# Reviewing a nanobody against ATP synthase subunit delta

The binder covers a mostly helical surface of ATP synthase subunit delta from Pseudomonadota, where hydrophobic side chains lie among charged and polar ones.

Target sequence: MKKISKAKIAATYANALYQAAVEKNNLERVFSDVRDLLPLVEANPEFAAYMANPLWSDKDKADVLQQVAARAKMDGETLRCLEIVLENRRFAELIQILKAFEHVYYQKKNIVEVEVDSVKPLSAAQDKKLRANLEKSLGRSVVVAYAIKPEILGGLRVRFGSDMIDDTLIHKLNRLEIMMKGE

Starting nanobody: QVQLQESGGGLVQPGGSLRLSCAASGDTLGIGPMGWYRQAPGHQRELVAVKGRSSSPDYTESVKGRFTISRDNARKMVYLQMNSLKPEDTAVYYCNAEQWLIRGPYLETYYYWGQGTQVTVSS

Predicted starting complex, target first:
Amino acid sequence: MKKISKAKIAATYANALYQAAVEKNNLERVFSDVRDLLPLVEANPEFAAYMANPLWSDKDKADVLQQVAARAKMDGETLRCLEIVLENRRFAELIQILKAFEHVYYQKKNIVEVEVDSVKPLSAAQDKKLRANLEKSLGRSVVVAYAIKPEILGGLRVRFGSDMIDDTLIHKLNRLEIMMKGE
Amino acid sequence: QVQLQESGGGLVQPGGSLRLSCAASGDTLGIGPMGWYRQAPGHQRELVAVKGRSSSPDYTESVKGRFTISRDNARKMVYLQMNSLKPEDTAVYYCNAEQWLIRGPYLETYYYWGQGTQVTVSS
Repeated sequence: MKKISKAKIAATYANALYQAAVEKNNLERVFSDVRDLLPLVEANPEFAAYMANPLWSDKDKADVLQQVAARAKMDGETLRCLEIVLENRRFAELIQILKAFEHVYYQKKNIVEVEVDSVKPLSAAQDKKLRANLEKSLGRSVVVAYAIKPEILGGLRVRFGSDMIDDTLIHKLNRLEIMMKGE
Repeated sequence: QVQLQESGGGLVQPGGSLRLSCAASGDTLGIGPMGWYRQAPGHQRELVAVKGRSSSPDYTESVKGRFTISRDNARKMVYLQMNSLKPEDTAVYYCNAEQWLIRGPYLETYYYWGQGTQVTVSS
């Protein structure tokens, strides 16, 4: 039997959820659920550990899942995906599955994922200006993830998803770096 | 512990606009919904608007079409744009956040409140 990596398993769940959400015409609701759920799971590492622990009954685990789903007013397709993850004993990989779904969504929507490192948090005005400049330079919508990196000596460090860089993007990145240093 | 700080209240004429801001700080991990409540003198505090991190906002009926809640997750901010203000919108506006903690079989919810910001609509 061929061993499947955790990343490939996560992509499998993510693509299945994406397809089901498209077929039910619920994609935006499912995406919103995933985006709300991911920070909650990250903030609660004991949640995944509890759900993966064989000493707790499947009924108790299902009850916790139902409580979370009810509180979040979760779409039925999102909840069904979580139930399947639980049934297949894959809850330890839940964060990776949710992140894989976000990636599939952005790829299918032609949205560029951008990471921005800065010494200090950007103001709302700086953020708006940066997003507008990125979108103008790339001709595509962006989603920006910010991180504070005190070790950079000034300005901003902008990174694109590794699979999305080509010569056109490299030229646009260079212009953005110049703009950021001038600001 | 989560601290919430509102700003942007004030005195405005009927038909005017105000934009409220709320900054969250402290242990903000697990913060889910954030929103705005208001309390007029002699009345109970009532929901105005609530927004999840990504999910669509909910509004009380009396403000639909006039108020817009928005949220900046990266800066831990929530905003309330109030347009077409009426005297009946006069109240102290409170920022609210729900923090969800999951400990074994238990879902625990903690509610946090700001100190409030006064909005007064009068001619």

Numbering runs sequentially along each chain, without an antibody scheme. All structures and binding effects here come from computation rather than experiment.

At the start, the binder's CDR3 lies across target L40, N44, F47, Y50, Q67, R71 and A72. CDR2 sits around target D36, CDR1 touches target A43, and framework R75 forms a salt bridge with target D127. Each variant is made from, and compared with, the baseline: the best design so far.

## 1. S54V

CDR2 residue S54 rests against target S32 and R35 and has a backbone hydrogen bond with D36. With valine, predicted binding is greatly reduced. The model cannot place this variant reliably; a branched, nonpolar side chain may fit this polar spot poorly.

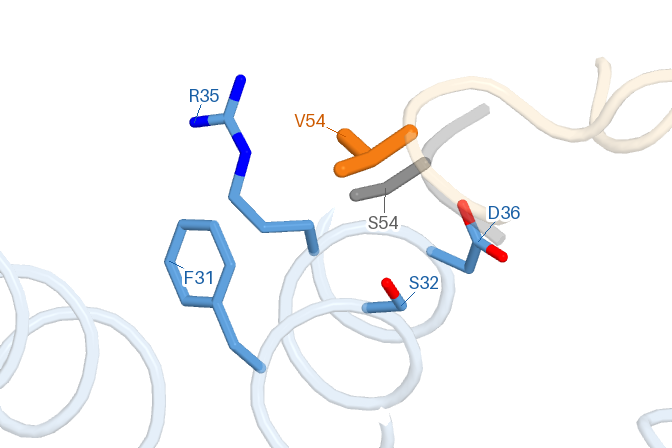
S54V near target F31, S32, R35 and D36, with the old side chain gray, the new one orange and target residues blue. Only one of the repeated predictions is pictured each time, with dashes for its possible hydrogen bonds; a bond that most other predictions lack is treated as absent in the text.

## 2. P105I

P105 in CDR3 lies against target Y50. Isoleucine is expected to reduce affinity. It meets target W56, D60 and V64 instead, while binder T109 loses its hold on target R71. Proline's rigidity may keep the loop aligned.

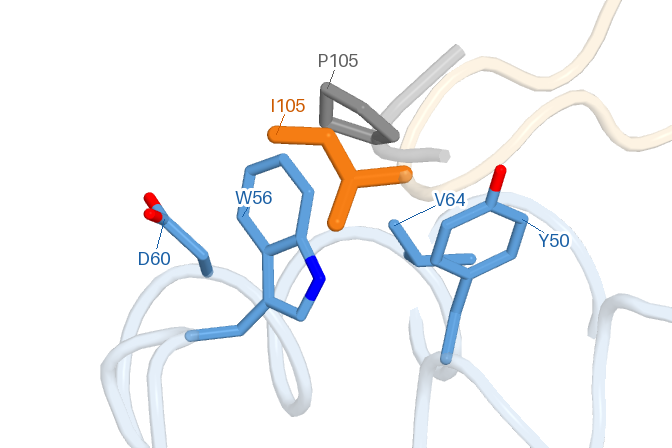
P105I with target Y50, W56, D60 and V64.

## 3. I102V and Y111F

In CDR3, I102 contacts target L40, N44 and F47, and Y111 hydrogen-bonds to target R71. The variant is less likely to bind, by the model, and its position is uncertain. The shorter aliphatic side chain, the missing hydroxyl or both could be responsible.

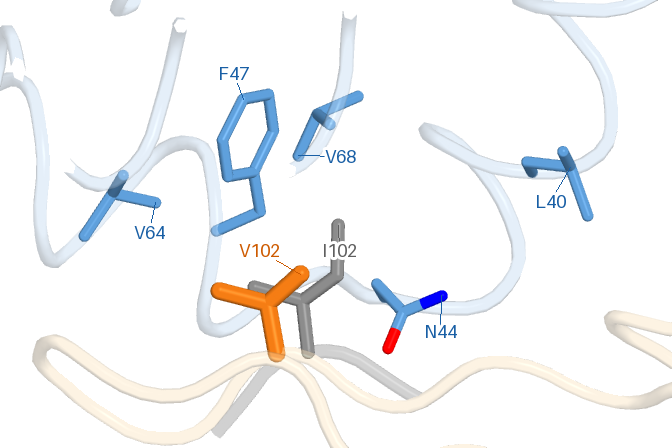
I102V with target L40, N44, F47, V64 and V68.

## 4. G104H

G104 in CDR3 only grazes target Y50 and V64. Histidine is expected to reduce affinity sharply. No dependable complex emerges, perhaps because the loop has no room for a ring here.

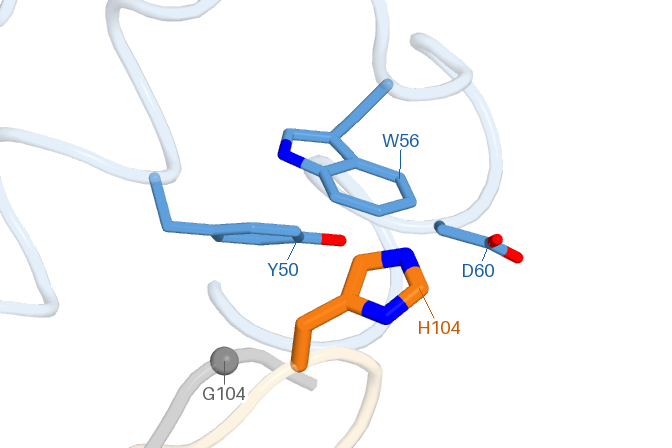
G104H near target Y50, W56 and D60.

## 5. G104D

The same glycine, beside target Y50 and V64, becomes aspartate. Predicted binding is again greatly reduced, with no reliable placement. Two unlike replacements faring alike suggest that the loop needs glycine's small size or backbone freedom.

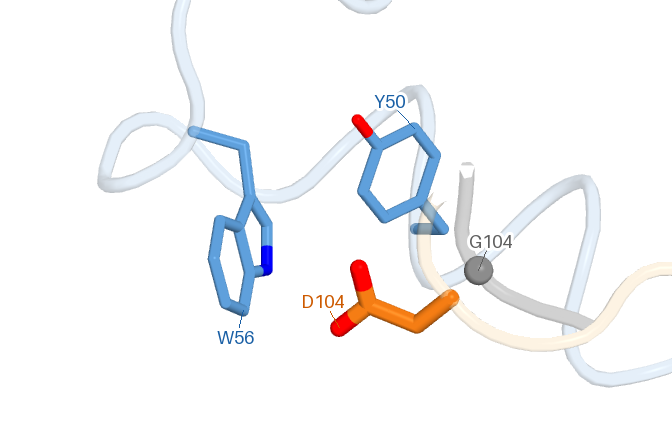
G104D near target Y50 and W56.

## 6. L107F and Y111L

CDR3 residue L107 leans on target Q67 and R71, and binder Y111 hydrogen-bonds to that arginine. Together the changes reduce predicted binding. F107 touches target V68 and R71, L111 makes no lasting contact, and CDR2 loses hydrogen bonds to target D36 and contact with R35. The lost polar bonds may matter, but neither change is isolated.

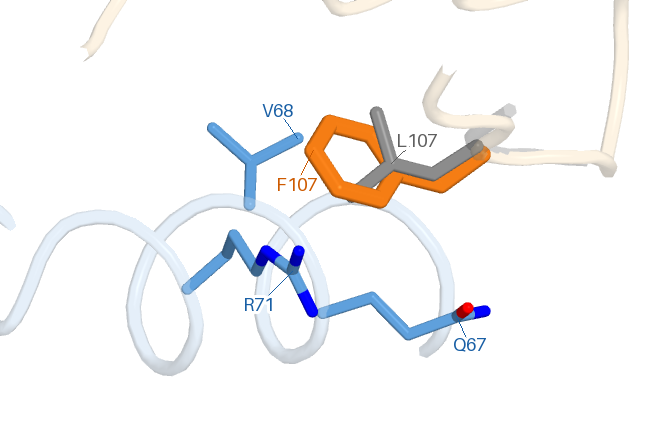
L107F with target Q67, V68 and R71.

## 7. R53K

R53 in CDR2 lies over target P39 and has a backbone hydrogen bond with D36. By the model, the lysine variant is far less likely to bind. Its placement is unresolved. Since the charge is preserved, arginine's reach or flat guanidinium group probably matters.

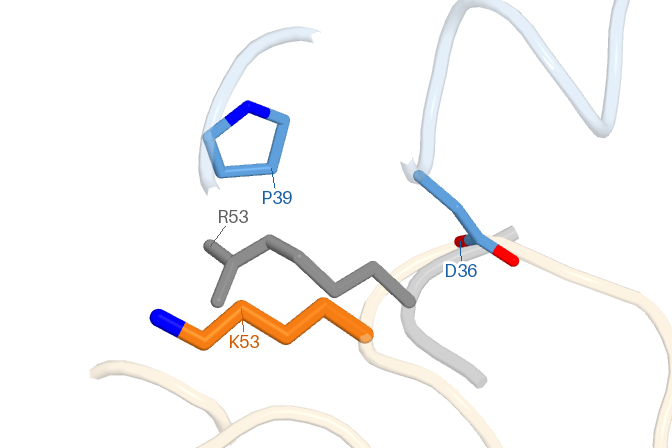
R53K with target D36 and P39.

## 8. L107R

Binder L107, against target Q67 and R71, becomes arginine. This is expected to reduce affinity greatly. The model settles on no clear arrangement, though repulsion from target R71 is a plausible cause.

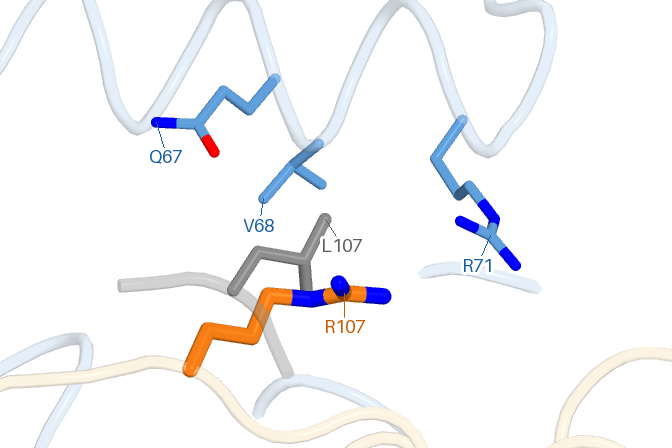
L107R laid onto the earlier design's pose, with target Q67, V68 and R71.

## 9. G32Q

G32 in CDR1 has no consistent contact with the target. Glutamine improves predicted binding, and G32Q joins the baseline. The new side chain reaches target L40, probably filling unused space. Binder S54 gains a hydrogen bond to target D36, and binder P105 a backbone one to target Q67. In exchange, binder R53 and S55 lose bonds to target D36, and S54 loses contact with target R35.

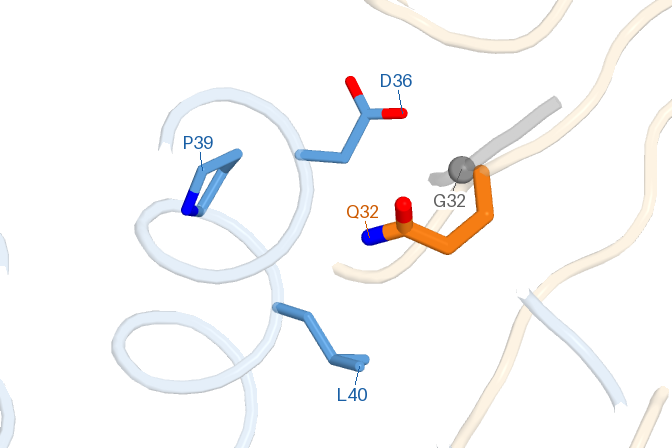
G32Q with target D36, P39 and L40.

## 10. D58L

D58 in CDR2, initially salt-bridged to target K73, only brushes it in this baseline. Leucine makes the design much less likely to bind, by the model, and leaves no trustworthy complex. Even a loose charge pairing may count, or aspartate may support the binder's own structure.

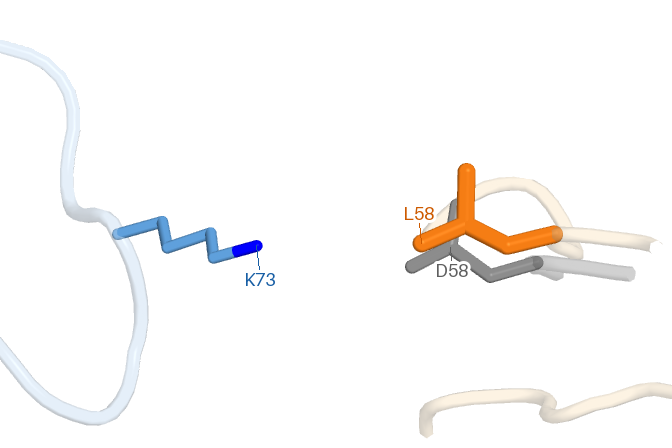
D58L with target K73.

## 11. S55R and W100Y

S55 in CDR2 lightly touches target S32 and D36. W100 in CDR3 covers target L40, R71 and A72, with a backbone hydrogen bond to N44. Predicted binding is reduced. R55 bonds to the backbone of target K73 but presses against the like-charged target R29, while Y100 keeps all its partners except A72. Either repulsion or the smaller ring could explain the decline.

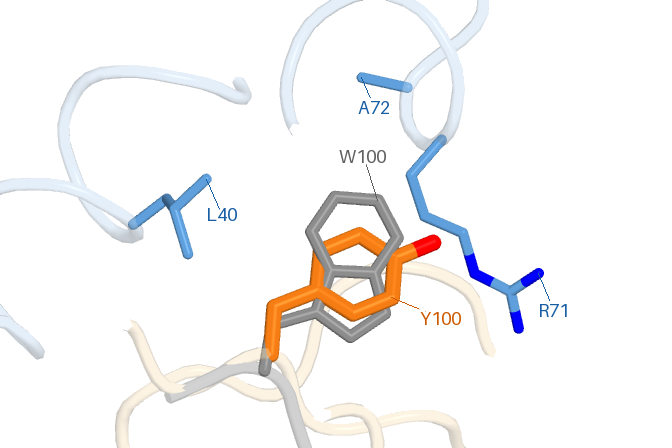
W100Y with target L40, R71 and A72.

## 12. T109V

T109 in CDR3 rests against target R71, now without its original hydrogen bond. Valine is expected to enhance affinity, and T109V is carried forward. V109 keeps the contact, while binder R75 loses some packing against target D127. A methyl may suit the arginine's hydrocarbon stem better than a hydroxyl that no longer bonds to it.

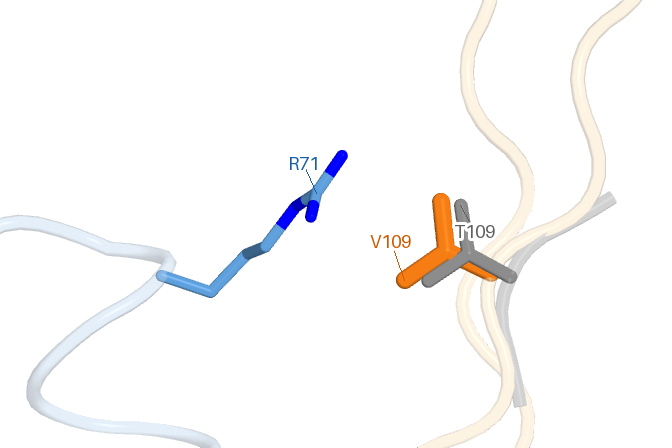
T109V with target R71.

## 13. Q32A and V109S

Binder Q32 touches target L40, and binder V109 touches target R71. Replacing both greatly reduces predicted binding. A32 falls out of contact. S109 hydrogen-bonds to target R71, but binder Y111 loses its own bond there, and binder L107 lets go of target Q67. Lost packing at either changed site may outweigh the new bond.

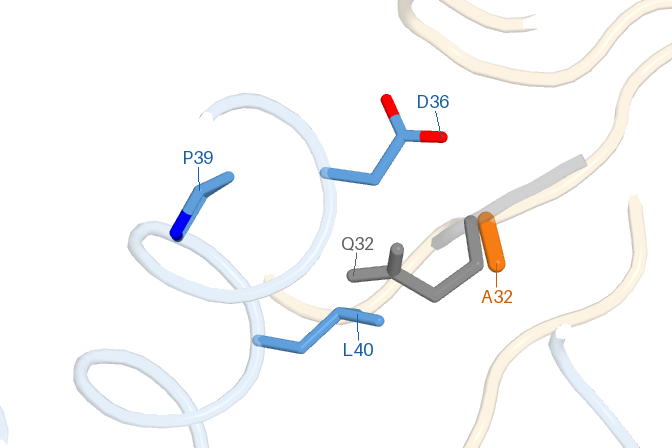
Q32A with target D36, P39 and L40.

## 14. L107S and Y111W

Binder L107 now contacts target Q67, V68 and R71, with a backbone hydrogen bond to Q67; binder Y111 bonds to target R71. The model rates this pair as far less likely to bind and gives it no firm position. Serine offers less nonpolar surface and tryptophan trades a hydroxyl for bulk, but their effects cannot be separated.

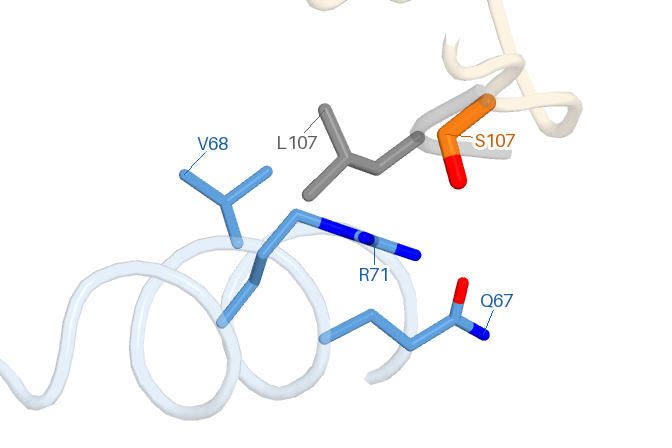
L107S with target Q67, V68 and R71.

## 15. G52K

G52 in CDR2 makes no lasting target contact. With lysine, predicted binding is essentially unchanged, so the baseline stands. K52 hydrogen-bonds to the backbone of target A72, while binder R75 loses contacts with target S123 and A124. Gain and loss may cancel.

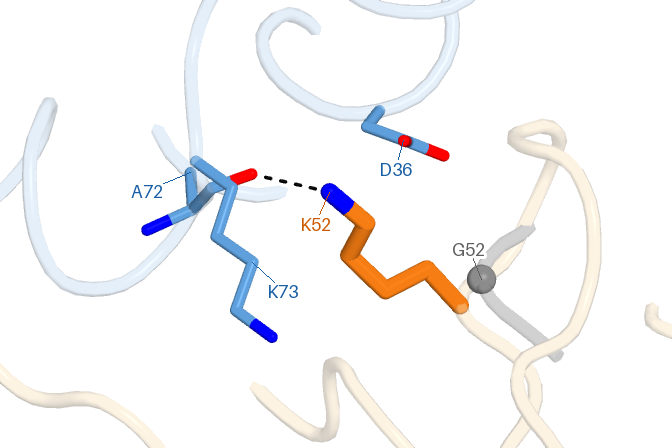
G52K with target D36, A72 and K73.

## 16. S55H

Binder S55 skims target S32 and D36. The histidine variant is about as likely to bind, by the model, and is not kept. H55 lies against target S32, D33 and D36 and hydrogen-bonds to both aspartates, and binder I102 reaches target V68. The contacts do not explain why no benefit follows.

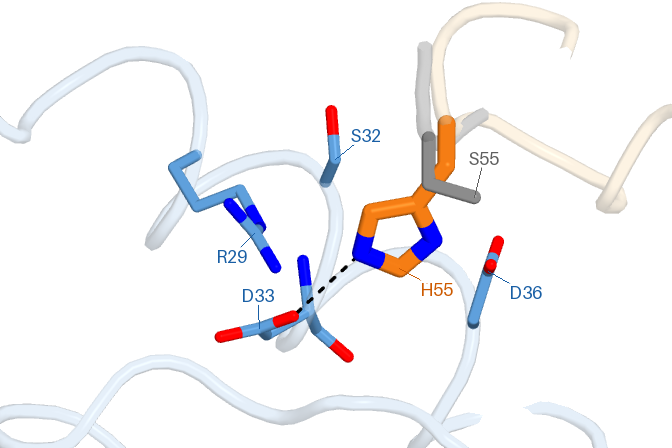
S55H with target R29, S32, D33 and D36.

## 17. G52K and L101I

Binder G52 has no regular partner, and L101 in CDR3 just brushes target N44. The pair is expected to enhance affinity, and both changes enter the baseline. K52 again bonds to the backbone of target A72, I101 stays marginal, and binder I102 gains target V68. Because G52K alone is neutral, L101I appears to contribute, by itself or with the lysine, perhaps by shaping CDR3.

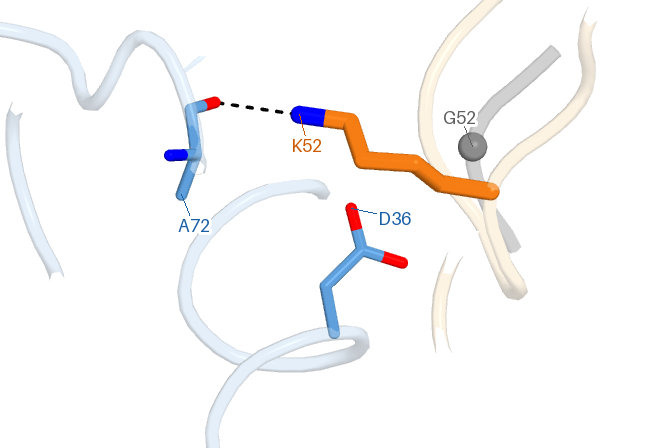
G52K with target D36 and A72.

## 18. Y106T

Y106 in CDR3 makes only glancing contact with target V64 and Q67. Threonine leaves predicted binding about the same, and the baseline keeps tyrosine. T106 is equally peripheral, suggesting that the ring adds little.

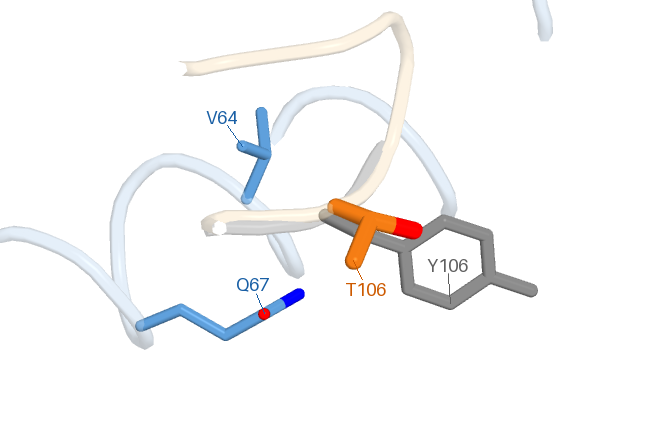
Y106T with target V64 and Q67.

## The resulting design

The best design is variant 17, carrying G32Q, G52K, L101I and T109V. Its predicted binding is greatly improved over the start, and its interface is modelled with confidence.

Final sequence: QVQLQESGGGLVQPGGSLRLSCAASGDTLGIQPMGWYRQAPGHQRELVAVKKRSSSPDYTESVKGRFTISRDNARKMVYLQMNSLKPEDTAVYYCNAEQWIIRGPYLEVYYYWGQGTQVTVSS

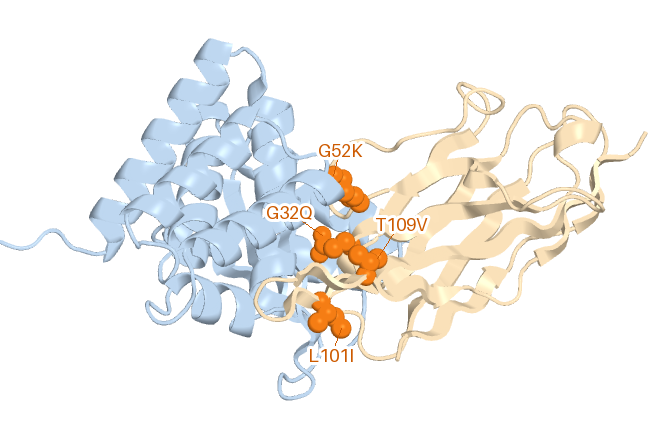
The whole final complex, with the target pale blue, the binder pale orange and side chains that differ from the start as orange spheres.

## What this target wants from a binder

The predictions favor a largely hydrophobic CDR3. Binder W100, I102 and P105 cover target L40, F47, Y50, V68 and A72, with backbone hydrogen bonds to N44 and Q67. Target R71 is a hub, receiving nonpolar contact from binder W100, L107 and V109, a salt bridge from E98 and a hydrogen bond from Y111.

Around that core, they favor glutamine at binder position 32 to reach target L40, arginine at 53 and a small polar serine at 54 beside target D36, and aspartate at 58. Binder K52, which bonds to the backbone of target A72, is favored together with I101. Framework R75 holds the edge at target L122 to D127, though no variant tests it. Binder positions 55 and 106 tolerate histidine and threonine, respectively.

The predictions argue against replacing binder G104 or P105, shortening R53 to lysine, putting hydrophobic residues at 54 or 58, or placing a positive charge at 107. Every replacement of binder Y111 also accompanies reduced predicted binding, though always alongside another change. Extra hydrogen bonds alone do not reliably improve predicted affinity, so avoid gaining them at the expense of existing packing.